User: What surface does this minibinder cover on its target, a DUF3846 domain-containing protein from Microbacterium?

Target: MVQGIIIPADNTAPLRASALDSLADYQRAVGGWFEAVDIPDLGVTMYVNEEGLIRDLPYNRRVTFLWRFHVPQARDARLVGDVAVVGLTDSHGETTELPNELRERLLEPGVYRVRSRERGKDQWHEEPIDRNDYVETVIWAALLLEMSPALEVRIESVEDLGEASE

Starting binder: GLEDEIEDAIDAVEDQIETLYGSYVDVRDAFRDGDDAAFKEHSATNFQNAIVLGLLVHDLQWLLMKRARR

Folding the sequences together gives this model.
């Protein structure tokens, strides 16, 4: 059993922790049979309804942009329905917990900076994106990149910059 | 229905275009007035309005794709 995170398709519904142990737990979370979508850079697997488009499940903007921003090959992807998020499968085939830092970012407010630079340049510039929600920050960063594909864009949390004076 | 959702999304895009133009005017006027603090503030607002427009267009594109599948 792992403490996963449910990202509802309803954008007004908060992300929530959920205990995920049995196959039935995962099926209940996504509303049916599911497929895995890995985001290695975040250390997670998202489980999405494999029949969501056929069943006309609602668009999930938050998970779509999480996937698009961190997996550039997914730029045209659109994910639907409620999504269950857990850690990547370990070398023994077992589901793992989400990385603690990501779990905190998903469930709690934080301080985030978005930086950009032209490809091939050294200097990063801070963008005027002032959001305390990690997923919202990801959406804004992804849209910036879509508007200006020549940029490199990254998100920094205050905790990743880690100073004792925080 | 879906057609009503599409019309609402079109309306939202059009409203945001008007908002973006308004914040552009604020940037332009602050620049012409030499008001550096207002210029910085309005430039951040105008940038944020452009991002919101992008999000609304993304939502409209989803609805149009949904209609095409039907």
């Amino acid at each position: 059993m792992v403490q996963g995170i449910i990202i509802p398709a309803d954008n007004t519904a908060p992300l929530r922790a959920s205990a995920l142990d049995s196959l039935a737990d995962y099926q209940r979370a996504v509303g049916g049979w599911f497929e895995a979508v890995d985001i290695p850079d975040l250390g997670v697997t998202m489980y999405v309804n494999e029949e969501g488009l056929i069943r006309d499940l609602p668009y999930n903007r938050r998970v779509t942009f999480l996937w698009r921003f961190h997996v550039p090959q997914a730029r045209d992807a659109r994910l639907v329905g409620d999504v269950a998020v857990v850690g990547l499968t370990d070398s023994h085939g077992e589901t793992t917990e989400l990385p603690n830092e990501l779990r905190e970012r998903l469930l709690e407010p934080g301080v985030y900076r978005v930086r950009s630079r032209e490809r091939g340049k050294d200097q990063w510039h801070e963008e005027p994106i002032d959001r305390n929600d990690y997923v919202e920050t990801v959406i804004w960063a992804a849209l910036l990149l879509e508007m200006s594909p020549a940029l490199e864009v990254r998100i920094e949390s205050v905790e990743d910059l880690g100073e004792a004076s925080e | 229905g879906l057609e009503d959702e599409i019309e609402d999304a079109i309306d939202a895009v059009e409203d945001q275009i008007e908002t973006l133009y308004g914040s552009y005017v604020d940037v332009r006027d602050a620049f012409r007035d030499g008001d550096d603090a207002a210029f910085k503030e309005h430039s951040a607002t105008n940038f944020q309005n452009a991002i919101v427009l992008g999000l609304l267009v993304h939502d409209l594109q989803w609805l149009l794709m949904k209609r095409a599948r039907r």

Reply: The binder's second helix lies across a hydrophobic patch around the target's P128, W140 and L143, and continues onto a more polar area with Y59, D56, R61 and R78. All structures and binding effects here are computed by a model, and none is measured.

User: The starting binder is the first baseline. What happens with A to M at position 44, H to Q at position 58 and K to Y at position 66?

Reply: Predicted binding is greatly reduced, so the baseline stands. In it, binder A44 touches target P128, binder H58 hydrogen-bonds to target Y59 and rests against F65, and binder K66 forms a salt bridge with target D56. The mutant cannot be placed reliably, and no single mutation can take the blame.

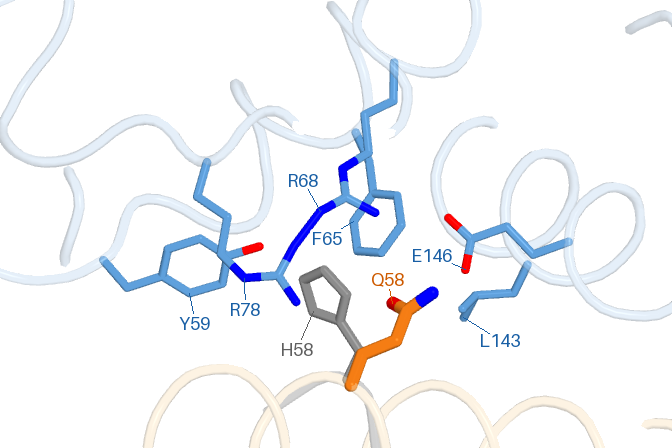
H to Q at position 58 is overlaid on the earlier pose, with the old side chain gray, the new one orange, and target residues including Y59, F65 and R78 blue. Throughout, dashed lines are the polar contacts of just the one model drawn; only those that persist from model to model count as bonds in the text.

User: What about Q to R at position 48?

Reply: The modelled interaction gets stronger, and this design becomes the baseline. Like glutamine, arginine hydrogen-bonds to the backbone of target P128 and lies against W140, but it also packs against P128. Its longer side chain may cover this patch better.

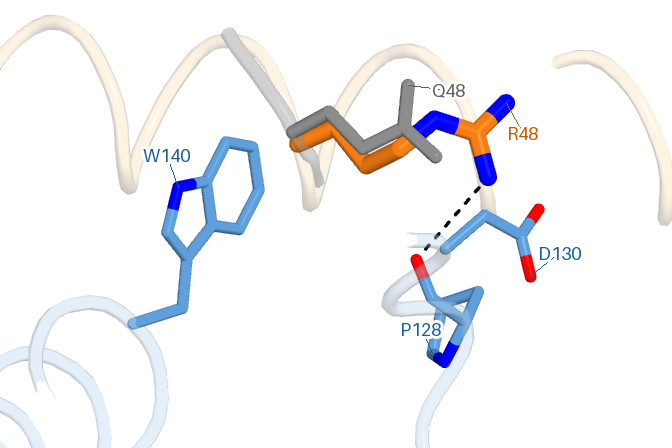
Q to R at position 48, with target P128, D130 and W140.

User: And R to P at position 48?

Reply: Predicted binding drops sharply, so arginine stays. No dependable pose emerges, but proline cannot donate the hydrogen bond that arginine gives to the target's P128 backbone, and it probably distorts the binder's helix too.

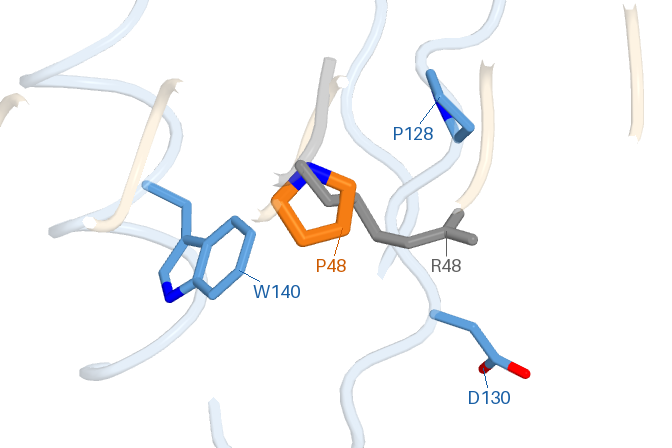
R to P at position 48, beside target P128, D130 and W140.

User: How does I to R at position 51 fare?

Reply: The modelled interaction gets much weaker, and the mutation is dropped. Isoleucine sits among the target's W140, L143, L144 and M147. The mutant's placement is uncertain, but burying a charge among these nonpolar side chains is likely to be costly.

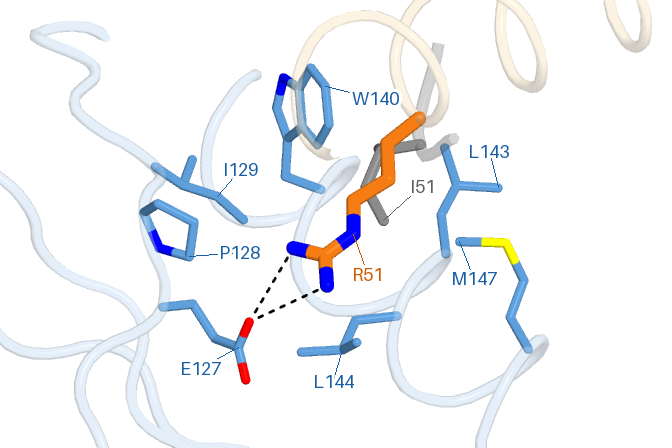
I to R at position 51, with target W140, L143, L144 and M147.

User: What does K to N at position 66 do?

Reply: It greatly reduces predicted binding, so lysine remains. Lysine pairs with target D56, whereas asparagine is shorter and neutral. Losing that salt bridge is a plausible cause, though there is no trustworthy structure to confirm it.

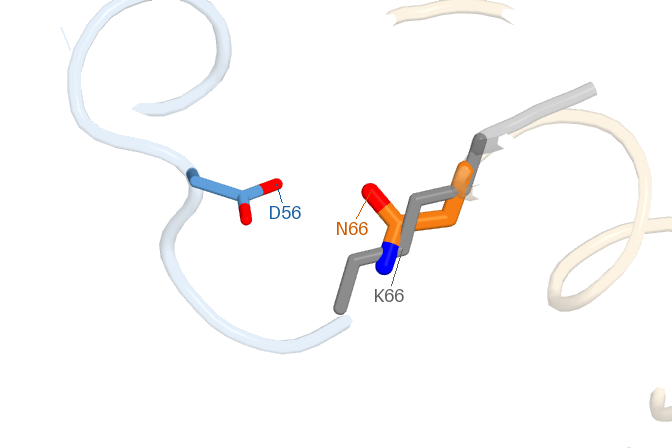
K to N at position 66, near target D56.

User: And Q to N at position 61?

Reply: Predicted binding is far weaker, and the baseline holds. The glutamine only grazes target R78, and the mutant has no reliable pose. So light a contact does not explain so large a loss.

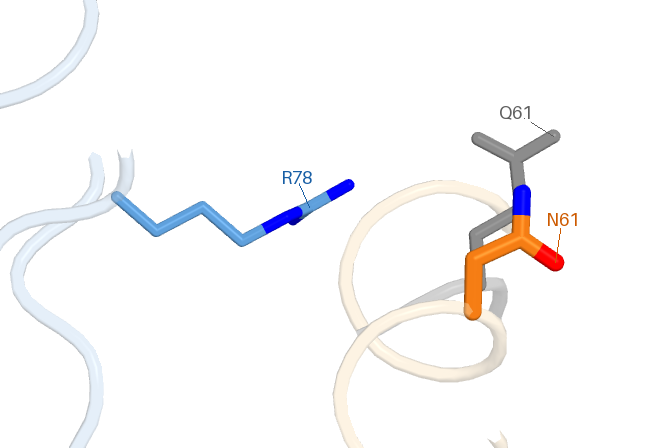
Q to N at position 61, near target R78.

User: What about H to F at position 58?

Reply: The modelled interaction weakens greatly, so histidine stays. In this baseline it hydrogen-bonds to target Y59 and R78 while resting against Y59 and F65. Phenylalanine offers a ring without those polar atoms, which may be why the model finds no convincing arrangement.

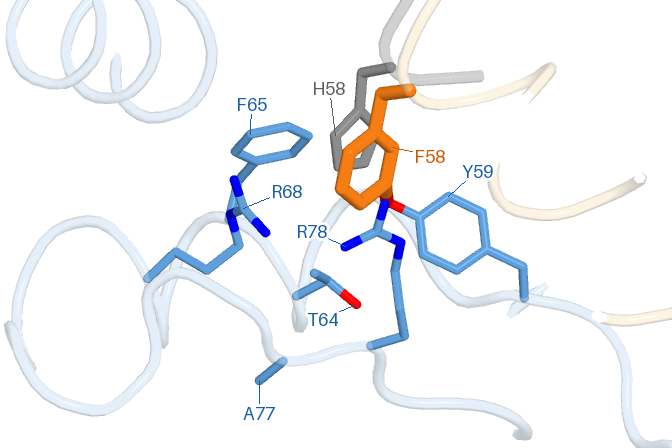
H to F at position 58, with target Y59, F65, R68 and R78.

User: What happens with L to I at position 55, H to N at position 58 and W to F at position 62?

Reply: Predicted binding is improved, and all three mutations enter the baseline. Binder I55 keeps leucine's contacts with target R61 and L143 and adds I139 and W140. Binder N58 retains the hydrogen bond to target Y59 and the packing on Y59 and F65, but not the bond to R78. Binder F62 still meets target Y59, R78 and V80, giving up L53. Binder K66 also gains packing against target D56. The credit belongs to the combination.

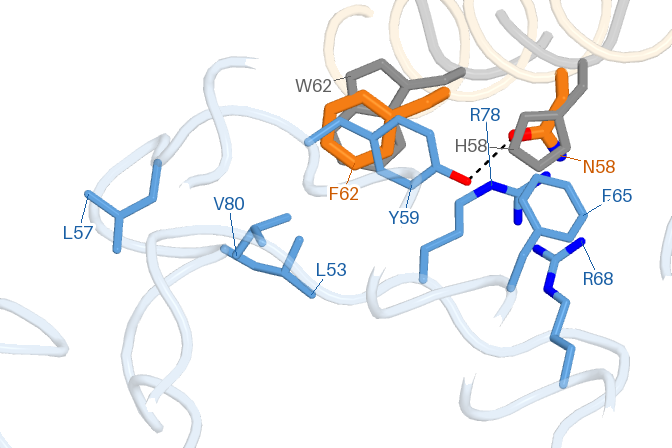
W to F at position 62 and H to N at position 58, with target L53, Y59, F65, R78 and V80.

User: And N to D at position 58?

Reply: This strengthens the modelled interaction and is carried forward. Aspartate keeps asparagine's contacts with target Y59 and F65 and adds salt bridges to R68 and R78. The two side chains are nearly the same shape, so the negative charge probably accounts for the gain, even though binder M65 loses touch with target R78.

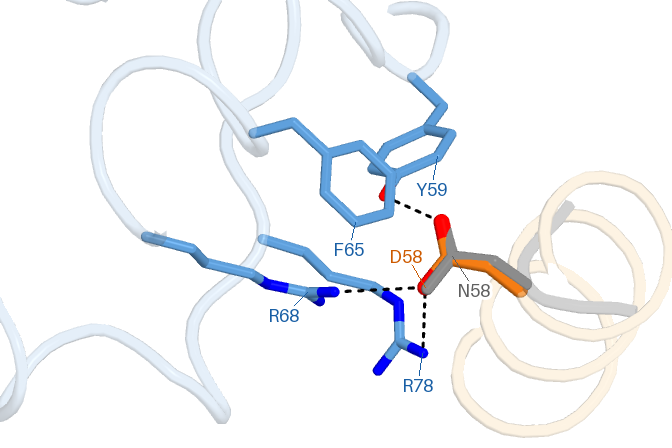
N to D at position 58, with target Y59, F65, R68 and R78.

User: What about D to L at position 58?

Reply: Predicted binding falls steeply, and aspartate is kept. The complex cannot be modelled with confidence, but leucine can supply neither the hydrogen bond to target Y59 nor the charge that pairs with R68 and R78.

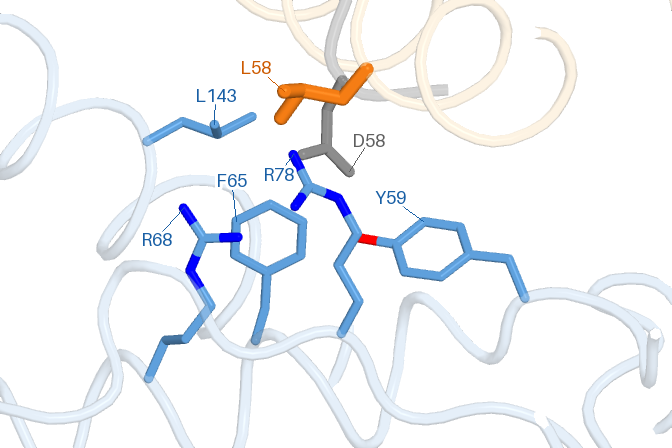
D to L at position 58, among target Y59, F65, R68 and R78.

User: How does R to E at position 48 fare?

Reply: The modelled interaction gets weaker, so arginine remains. Glutamate still lies against target W140 but has no side-chain donor for the P128 backbone. Binder I51 also loses target L144 and M147, and binder I55 loses target W140, suggesting that the helix shifts.

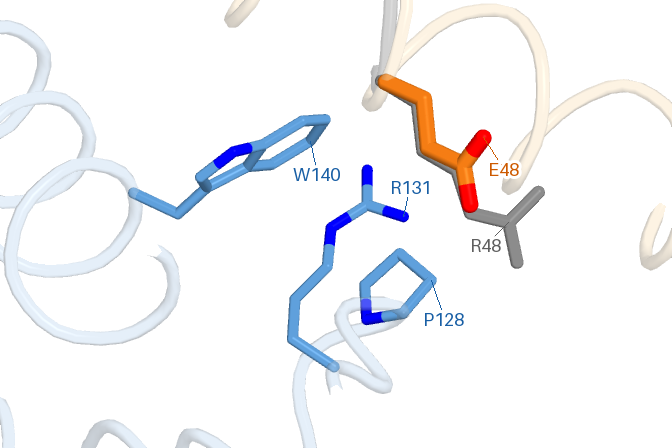
R to E at position 48, with target P128, R131 and W140.

User: And I to V at position 55?

Reply: Predicted binding is reduced, and isoleucine stays. Valine, one carbon smaller, still touches target R61 and L143 but no longer reaches I139 or W140. It seems to fill this space less well.

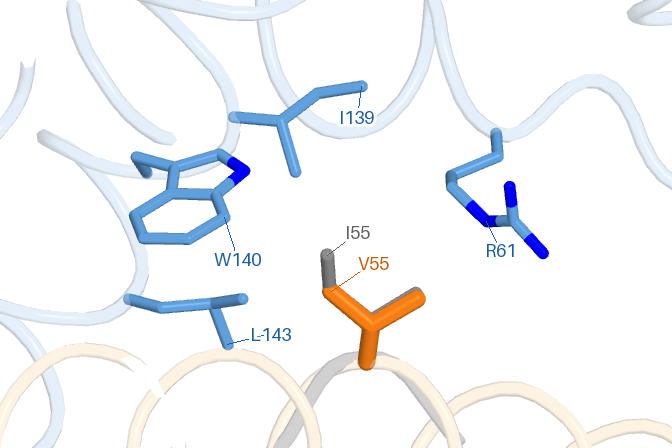
I to V at position 55, with target R61, I139, W140 and L143.

User: What does F to L at position 47 do?

Reply: It improves predicted binding, giving a new baseline. Phenylalanine contacts target P128, I129 and L144, while leucine keeps only P128. Binder I51 gains target I129 but loses L144 and M147, and binder I55 loses target W140. The smaller residue may let the helix settle differently, but the contacts alone do not explain the gain.

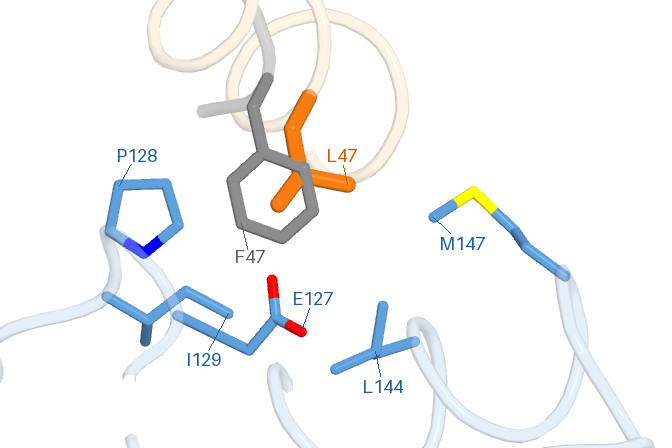
F to L at position 47, with target P128, I129 and L144.

User: What about L to M at position 47, I to L at position 51 and D to F at position 58?

Reply: The modelled interaction is much weaker, and none is kept. In the baseline, binder L47 touches target P128, binder I51 meets target I129, W140 and L143, and binder D58 pairs with target R68 and R78. Removing that charge is a reasonable suspect, but with combined mutations and no reliable pose, the cause stays open.

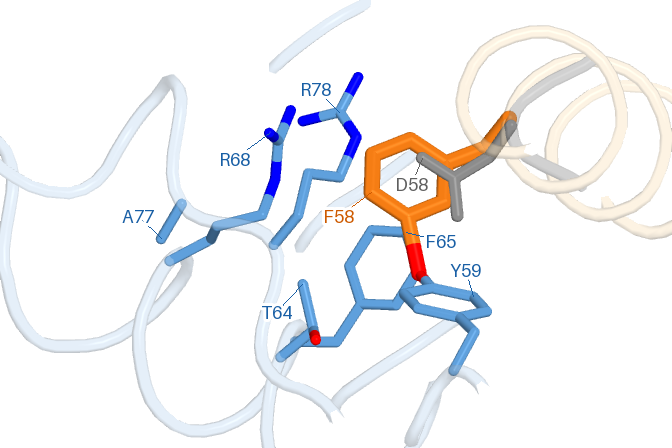
D to F at position 58, with target Y59, F65, R68 and R78.

User: How does R to E at position 48 behave on this baseline?

Reply: Predicted binding is again reduced, so arginine is retained. Glutamate keeps the contact with target W140 and now forms a salt bridge with R131, but this apparently does not make up for the lost hydrogen bond to the P128 backbone.

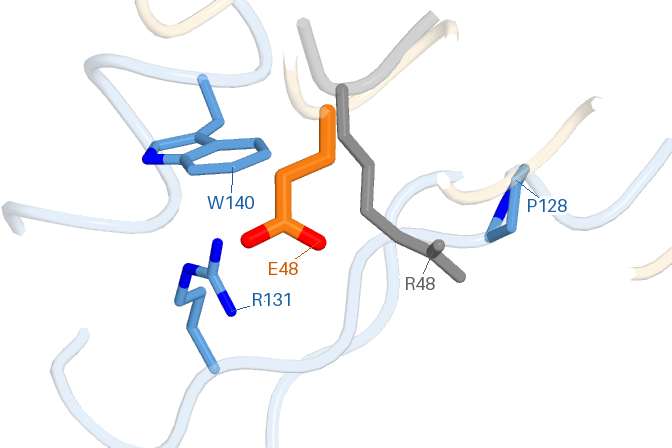
R to E at position 48, beside target P128, R131 and W140.

User: And A to F at position 50?

Reply: Predicted binding is essentially unchanged, and the baseline keeps alanine. Either side chain touches target M147. Binder I55 regains target W140, but the larger ring finds no new partner, which may be why it adds nothing clear.

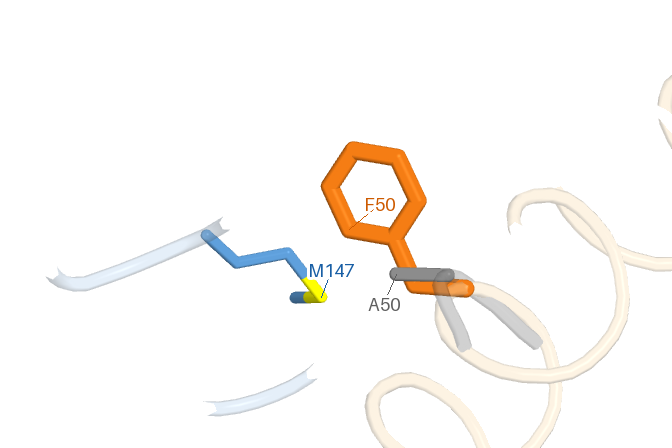
A to F at position 50, near target M147.

User: What happens with I to A at position 51?

Reply: The modelled interaction gets far weaker, so isoleucine stays. It packs against target I129, W140 and L143. The mutant's position is unresolved, but alanine's lone methyl group would probably leave that patch poorly covered.

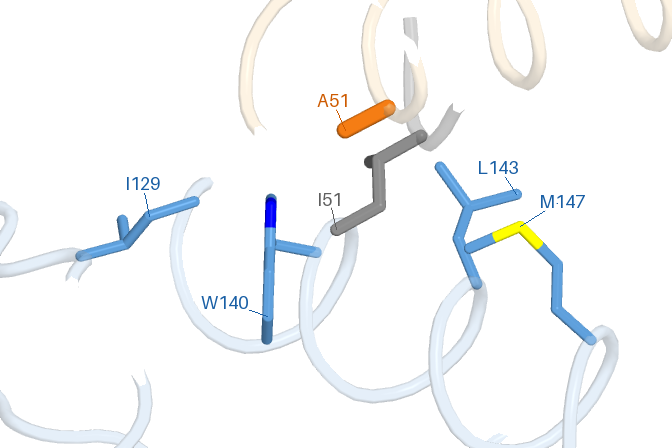
I to A at position 51, with target I129, W140, L143 and M147.

User: And F to L at position 62?

Reply: Predicted binding is greatly reduced, and phenylalanine is kept. Leucine still contacts target Y59 and R78 but loses V80. Both tryptophan and phenylalanine reach that valine, so a broad aromatic ring seems to suit this site.

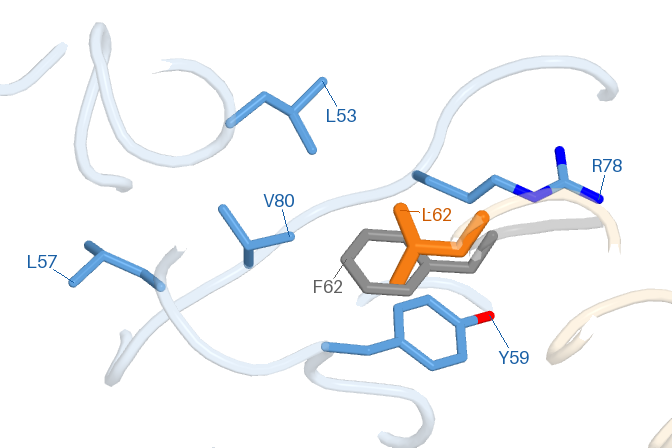
F to L at position 62, with target Y59, R78 and V80.

User: Which design ranks highest overall?

Reply: It is this one: GLEDEIEDAIDAVEDQIETLYGSYVDVRDAFRDGDDAAFKEHSATNLRNAIVLGILVDDLQFLLMKRARR

It carries F to L at position 47, Q to R at position 48, L to I at position 55, H to D at position 58 and W to F at position 62. Its predicted binding is far better than the starting binder's, and its interface is modelled with confidence.

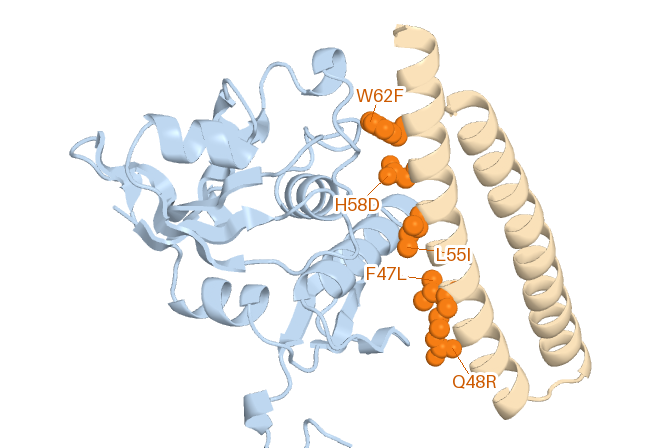
The whole final complex, with the target pale blue, the binder pale orange and side chains that differ from the start as orange spheres.

User: What does this target want from a binder?

Reply: The predictions favor a helix that matches both parts of the surface. Over the target's hydrophobic patch, they favor isoleucine at binder positions 51 and 55, leucine over phenylalanine at 47, and arginine at 48 to donate a hydrogen bond to the target's P128 backbone. Over the polar area, they favor aspartate at binder position 58 for target R68 and R78, an aromatic ring at 62 against target Y59 and V80, glutamine at 61 beside target R78, and lysine at 66 opposite target D56.

On the binder, the predictions argue against proline or glutamate at 48, arginine or alanine at 51, a nonpolar residue at 58, and shorter side chains at 55, 61, 62 and 66. Extra bulk at 50 is tolerated but brings no predicted benefit.